Engineer: The target is Cro-like protein.

Target sequence: MNVAICDIIDHMSTLRDYIKSQPRKSRKEWADCFGISRPYLYGLMEGTRHPSLDVALRIADITEGAVPVMAWPNLAAVIRAATPTRQPRQPKRKAGVA

Starting nanobody sequence: DVQLVESGGGLVQAGGSLRLSCAASGFDIRDYLMKWGRQAPGKGREWVSFIIVIANLKRYASSVKGRFTISRDNAKNTLYLQMNNLKPEDTALYYCAKLSVLPSPGGGRSWGQGTQVTVSS

The predicted pose of the binder on its target:
Amino acid sequence: MNVAICDIIDHMSTLRDYIKSQPRKSRKEWADCFGISRPYLYGLMEGTRHPSLDVALRIADITEGAVPVMAWPNLAAVIRAATPTRQPRQPKRKAGVA
Amino acid sequence: DVQLVESGGGLVQAGGSLRLSCAASGFDIRDYLMKWGRQAPGKGREWVSFIIVIANLKRYASSVKGRFTISRDNAKNTLYLQMNNLKPEDTALYYCAKLSVLPSPGGGRSWGQGTQVTVSS
Repeated sequence: MNVAICDIIDHMSTLRDYIKSQPRKSRKEWADCFGISRPYLYGLMEGTRHPSLDVALRIADITEGAVPVMAWPNLAAVIRAATPTRQPRQPKRKAGVA
Repeated sequence: DVQLVESGGGLVQAGGSLRLSCAASGFDIRDYLMKWGRQAPGKGREWVSFIIVIANLKRYASSVKGRFTISRDNAKNTLYLQMNNLKPEDTALYYCAKLSVLPSPGGGRSWGQGTQVTVSS
């Protein structure tokens, strides 16, 4: 995974950066948007709290991938542990069996 | 060229079953978070199920837990949604989507056109 380290560094700042790039919302409005409490949002932004998979998926969905699931060290560790050795691959045929 | 093509929708009576397919091309589903979503007329979009394909980690909306099962066939690069015990409230346009597990320049999400599921009483 040749980009993992750079992605991890970007991910640790990504939620805060995403929110900063989106003007004119209070922290309450952001918390409501993600369906979480303000203290939880602050913890996620500061790195003092870790999201559940469900919360991380909601954030990824709402931010359209700008804050991906891999932005969270707890979930990145689980996903990396489950990842088999990657090989170069291409879909060799069109999927689309009726 | 990235494409997602959903199929398998149709008209079914309440209590029935359908299996939806999402044929992916132009990318390898193993590298992505894959999603089934739906949109009923007059309602907003609703997520149905997620899968982190490489880790085989699955999640379901509470409204479909125990009735719907997400799965994939990596060799066919295809995602599936098995829908059992269908209810009229499941009536919606169903679509699959990819989201990056890592940041993806130029596109964090792609969607298919969707397949209509209509559940009659």

Analyst: All structures and binding outcomes discussed here are computed predictions, not measurements.

Engineer: The first step is F50Y, in the binder's CDR2. How does it compare with the starting design, our baseline?

Analyst: The predicted effect is negative, so Phe50 stays. Its ring rests against Leu57 and Asp61 on a target helix. Tyrosine adds only a hydroxyl, which may crowd that spot or be costly to bury, but the variant's placement on the target is too uncertain to tell.

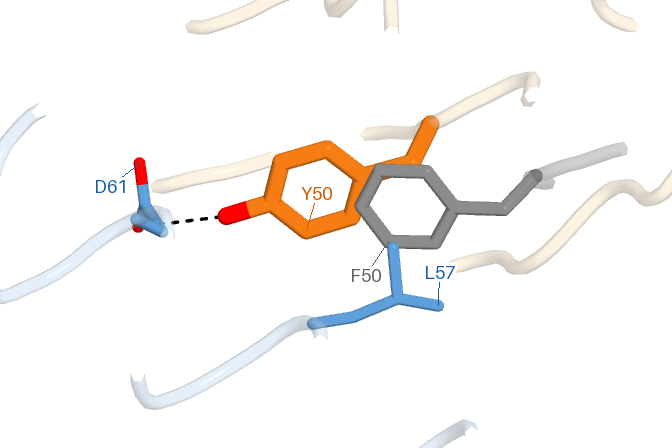
F50Y beside target Leu57 and Asp61, with the old side chain in gray, the new one in orange and target residues in blue. In every panel, a dashed line is a polar contact in that particular model; the text goes by what most predictions agree on, which may be fewer bonds.

Engineer: What about V101W, in CDR3?

Analyst: That comes out neutral in the prediction, and the baseline keeps Val101. Valine lies against the target's Met70. Tryptophan holds that contact and also reaches target Ile79, but the binder shifts its position. The extra hydrophobic contact may be offset by the adjustment needed to fit such a large ring.

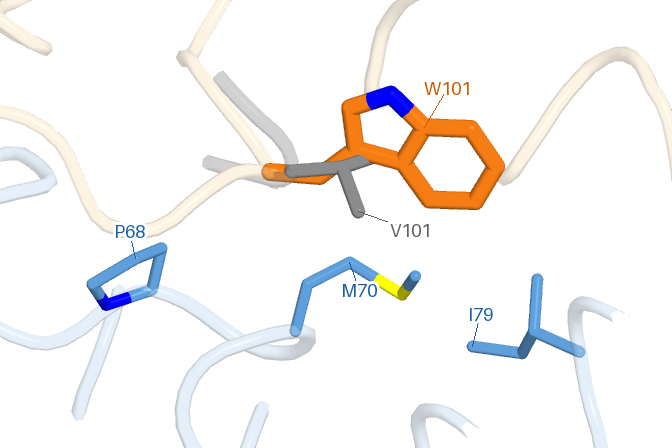
V101W with target Pro68, Met70 and Ile79.

Engineer: How does R59W, in CDR2, fare?

Analyst: It has a negative predicted effect and is dropped. Binder Arg59 does double duty, lying along the target's Leu53 and Leu57 while forming a salt bridge with Asp54. Tryptophan could suit the leucines but has no charge for the aspartate. That is a plausible cause, though the variant yields no reliable model of the complex.

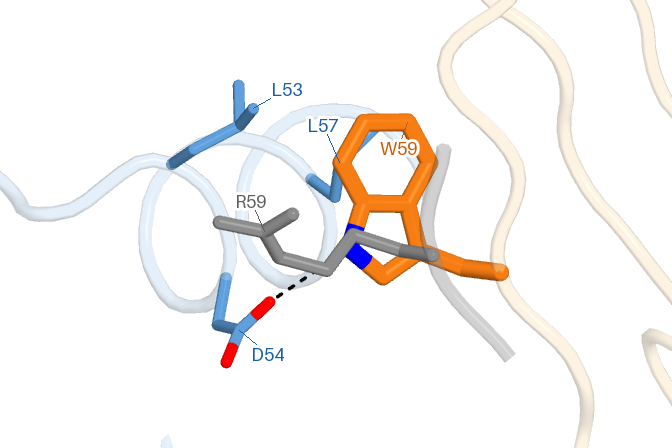
R59W next to target Leu53, Asp54 and Leu57.

Engineer: And if CDR2 takes F50S?

Analyst: The predicted effect is strongly negative, so the baseline stands. Serine is small and polar, and probably leaves bare the surface that phenylalanine covers on target Leu57 and Asp61. No dependable binding arrangement emerges for this variant, so that reading rests on the old contacts.

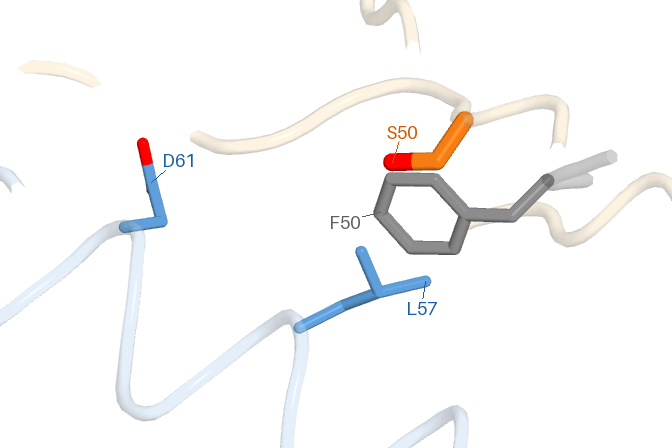
F50S with Leu57 and Asp61 of the target.

Engineer: What does F50T do at the same position?

Analyst: Its predicted effect is negative, and Phe50 is retained. Threonine is short, polar and branched close to the backbone, so it seems ill suited to replacing a ring across target Leu57 and Asp61. Where this variant would sit is again unclear.

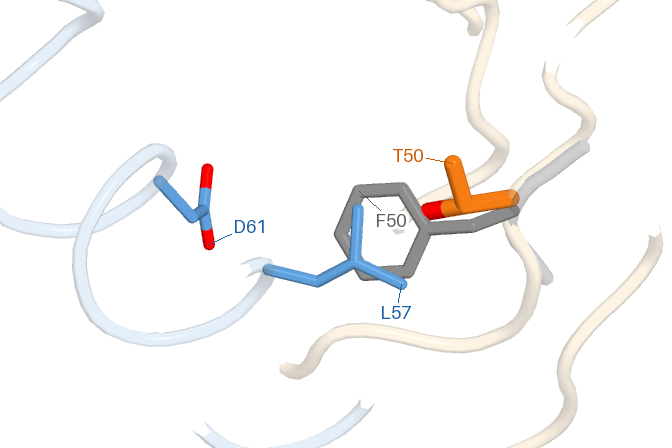
Close-up of F50T, showing target Leu57 and Asp61.

Engineer: And F50M?

Analyst: The prediction is essentially neutral. Methionine contacts target Leu57 and Asp61 just as phenylalanine does, suggesting that a long, flexible, nonpolar chain can stand in for the ring. Elsewhere, binder Val101 gains a backbone hydrogen bond with target Met70, and binder Arg109 a salt bridge with target Glu64. These bring no net advantage, so the baseline keeps Phe50.

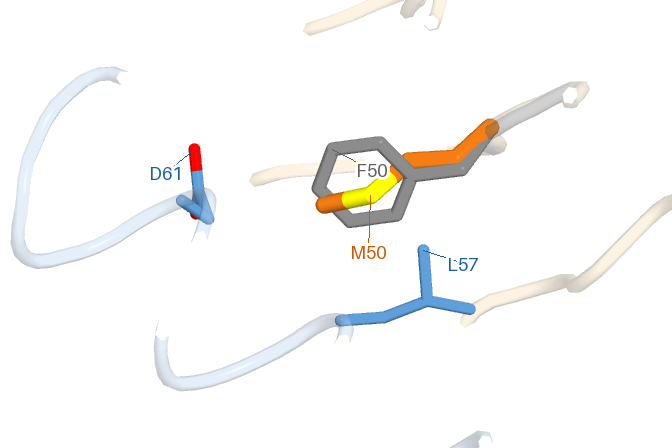
F50M near target Leu57 and Asp61, with the old binder superimposed on the new pose.

Engineer: The next step is L102Y, in CDR3. What happens?

Analyst: The predicted effect is positive, and L102Y enters the baseline. Both leucine and tyrosine lean on the target's Met70, and the new contacts appear at other positions. Binder Val101 forms a backbone-to-backbone hydrogen bond with Met70, binder Pro103 closes against that same methionine, and Ala55 in CDR2 meets target Ala82. The aromatic ring may help seat the loop, although that is an inference.

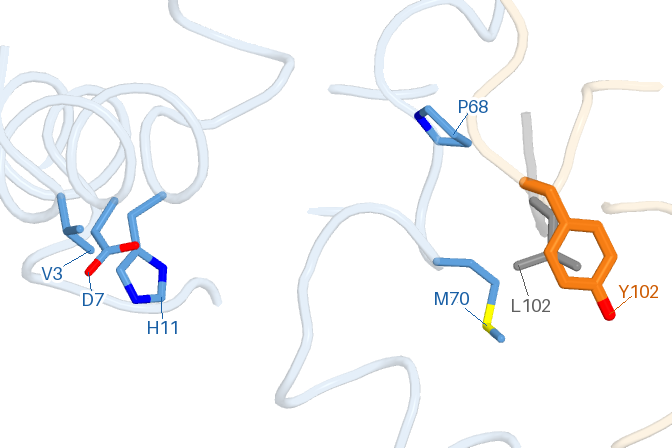
L102Y among target Val3, Asp7, His11, Pro68 and Met70.

Engineer: What does S100P, in the same loop, do to that baseline?

Analyst: It also has a positive predicted effect, making the baseline S100P/L102Y. Binder Ser100 only grazes Gly65 and Pro68 in a target loop, whereas proline sits properly against Gly65. Glycine has no side chain, so a compact ring can come close to its backbone. Proline also limits the flexibility of CDR3, which may hold it in a useful shape.

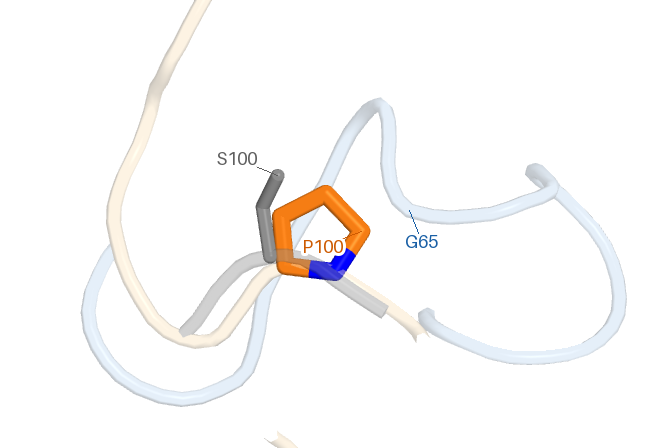
S100P beside target Gly65.

Engineer: How about N56G, in CDR2?

Analyst: Neutral, according to the prediction, so Asn56 remains. Neither asparagine nor glycine makes a lasting contact with the target here, which probably explains why removing the side chain matters so little.

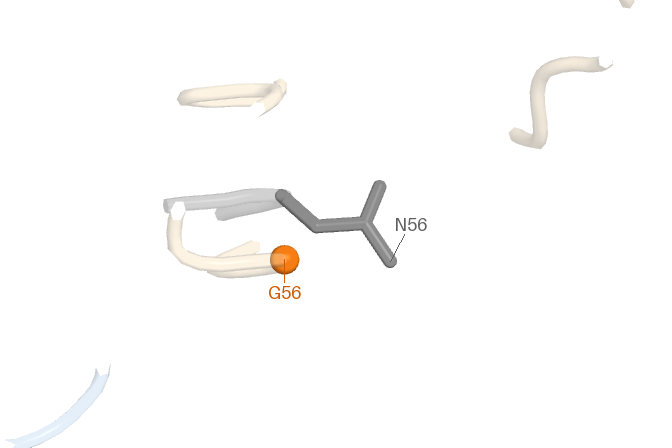
N56G, with no target residue near enough to be drawn.

Engineer: Returning to binder position 50, what comes of F50I?

Analyst: A strongly negative predicted effect, and the substitution is discarded. Where phenylalanine covers target Leu57 and Asp61, isoleucine merely brushes Leu57. A contact between binder Arg30 and target Arg89 also disappears. Being hydrophobic is apparently not enough, and isoleucine's shorter, branched shape may not span this surface.

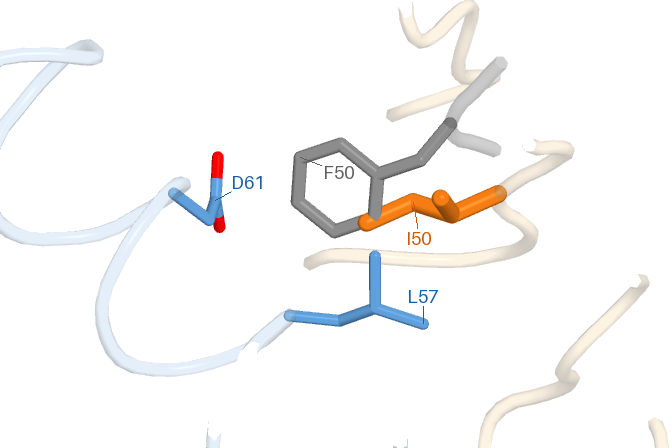
F50I alongside target Leu57 and Asp61.

Engineer: What is the result of K35E, in CDR1?

Analyst: The predicted effect is negative by a wide margin, so Lys35 stays. The lysine lies against the target's Asp61 and forms a salt bridge with it. Glutamate would replace that attraction with repulsion between like charges. This is the likely cause, though the variant cannot be placed on the target with any certainty.

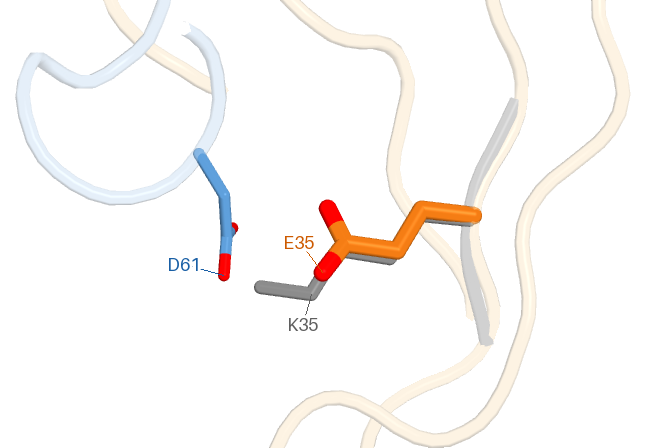
K35E near target Asp61, with the variant overlaid on the earlier design's pose.

Engineer: And F50L, back in CDR2?

Analyst: Its predicted effect is strongly negative, leaving the baseline unchanged. Leucine makes only glancing contact with target Leu57 and Asp61. Binder Asp31 also loses a salt bridge with target Arg89, and binder Ile54 comes away from target Thr83. Leucine lacks both the ring's broad face and methionine's reach, and a poor fit here may loosen other parts of the interface.

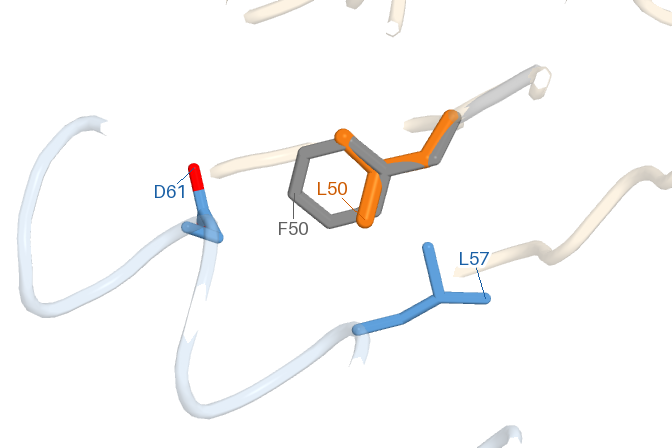
F50L with target Leu57 and Asp61, the old binder aligned to the new pose.

Engineer: Y102L puts the original leucine back in CDR3. How does that compare?

Analyst: The predicted effect is about neutral, and Tyr102 stays in the baseline. Either residue contacts target Met70, though with leucine the binder's Arg30 loses touch with target Arg89. Tyrosine's earlier advantage does not show here. Perhaps Pro100 now provides similar support to the loop, but the contacts don't settle it.

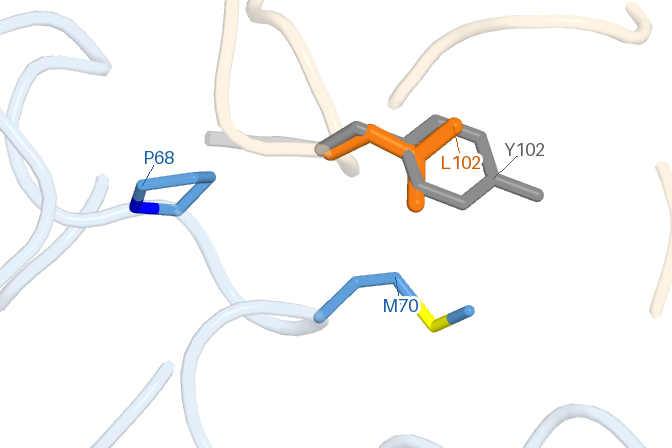
Y102L by target Pro68 and Met70, with the old binder superimposed on the new pose.

Engineer: What about L99Y, also in CDR3?

Analyst: This step is negative in the prediction, so Leu99 is kept. Leucine rests on the target's Glu64. Tyrosine touches target Asp61, Glu64 and Gly65 and hydrogen-bonds to Asp61, but the binder moves on the target. Accommodating the larger side chain may cost more than its added contacts return.

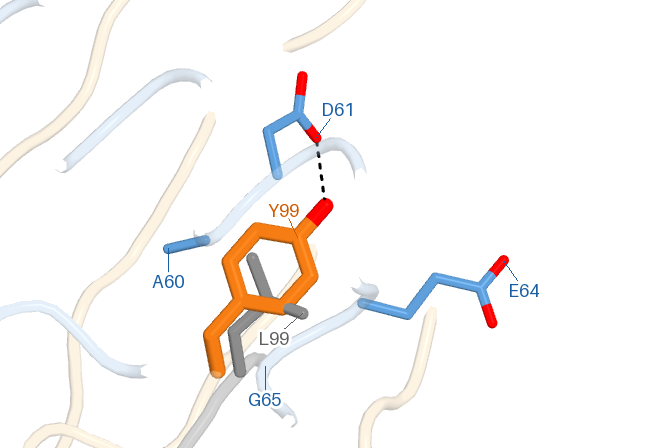
L99Y with target Ala60, Asp61, Glu64 and Gly65.

Engineer: Next is I54N, in CDR2. What does it do?

Analyst: Its predicted effect is neutral, and the baseline retains Ile54. Both side chains sit against the target's Thr83. Threonine offers a methyl group and a hydroxyl, which may be why either a nonpolar or a polar neighbor is acceptable.

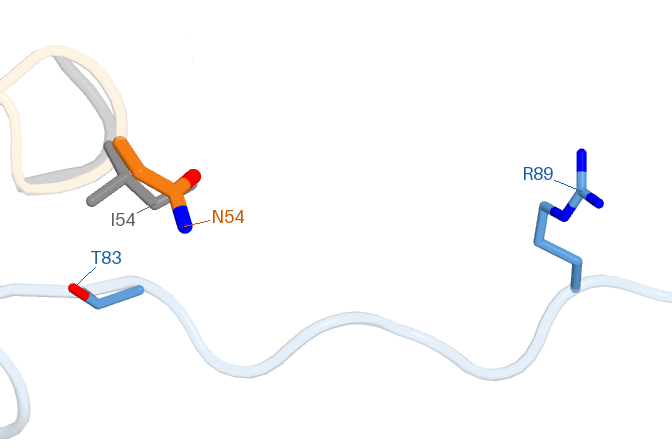
I54N near target Thr83 and Arg89.

Engineer: How does K35N, in CDR1, turn out?

Analyst: Negative, by the prediction, and Lys35 remains. Asparagine is shorter and uncharged, so the salt bridge to target Asp61 goes and no stable contact replaces it at this position. Binder Arg109 gains hydrogen bonds to the backbone of target Asp61 and Glu64, apparently without making up the loss. Together with K35E, this suggests that removing the positive charge hurts and reversing it hurts more.

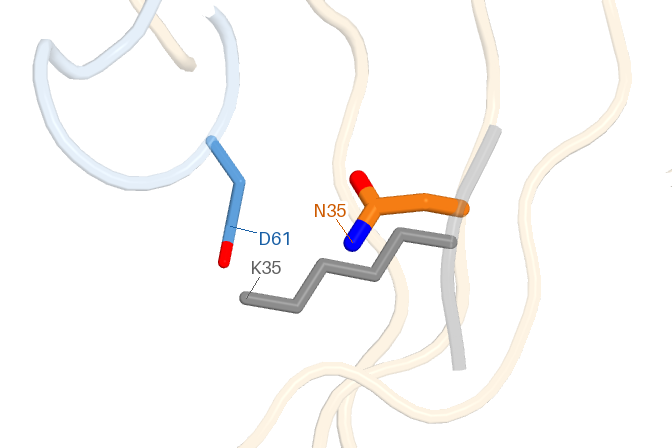
K35N beside target Asp61.

Engineer: And F50D, in CDR2?

Analyst: The predicted effect is large and negative, so Phe50 stays. Aspartate scarcely reaches target Leu57 and gives up the ring's contact with Asp61. The binder shifts, its Lys35 no longer lies against Asp61, and its Asp31 loses the salt bridge to target Arg89. A short acid probably suits neither the nonpolar leucine nor the target's own aspartate.

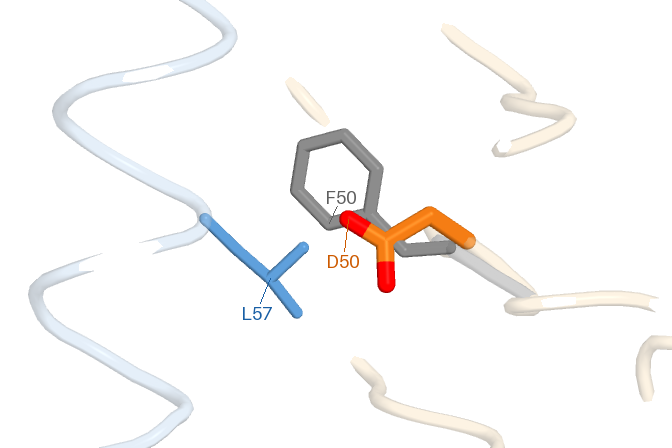
F50D near target Leu57, with the old binder overlaid on the new pose.

Engineer: What does V101L do in CDR3?

Analyst: It has a positive predicted effect and joins the baseline. Like valine, leucine presses against target Met70 and shares a backbone hydrogen bond with it, so the contacts alone don't explain the gain. Leucine may fill the space more snugly than valine, without the bulk that seems to move the binder in V101W.

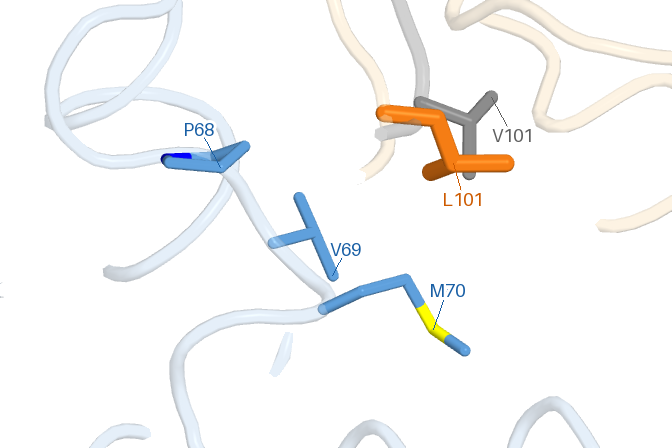
V101L with target Pro68, Val69 and Met70.

Engineer: Which design comes out best overall?

Analyst: The one carrying S100P/V101L/L102Y, all in CDR3. Relative to the start, the predicted effect is strongly positive, and the interface is modelled with confidence.

Final sequence: DVQLVESGGGLVQAGGSLRLSCAASGFDIRDYLMKWGRQAPGKGREWVSFIIVIANLKRYASSVKGRFTISRDNAKNTLYLQMNNLKPEDTALYYCAKLPLYPSPGGGRSWGQGTQVTVSS

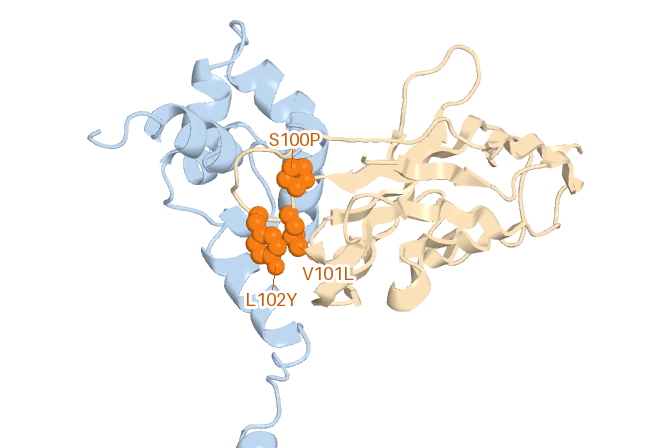
The whole final complex, with the target in pale blue, the binder in pale orange and the side chains changed by S100P/V101L/L102Y as orange spheres.

Engineer: So what does this target want from a binder?

Analyst: Along the target helix bearing Asp54, Leu57 and Asp61, the predictions favor nonpolar cover flanked by positive charge. Binder Lys35 pairs with Asp61 and Arg59 with Asp54, while binder Leu33 and Phe50 cover Leu57. Position 50 is demanding: of the replacements tried, only methionine matches phenylalanine.

Around target Glu64 to Ala71, they favor a closely fitting, largely hydrophobic CDR3. Binder Leu99 and Arg109 meet Glu64, the arginine through a salt bridge, and Pro100 sits on Gly65. Binder Leu101, Tyr102 and Pro103 gather around Met70, with Leu101 also bonding to its backbone. Leucine does about as well as tyrosine at 102 alongside Pro100, and the binder tolerates asparagine at 54 and glycine at 56.

The predictions disfavor losing or reversing the charge at binder position 35, trading Arg59 for tryptophan, and putting tyrosine or a short polar, acidic or branched side chain at 50. They also give no reward for bulk alone: tyrosine at 99 and tryptophan at 101 touch more of the target, yet both shift the binder and neither improves predicted binding.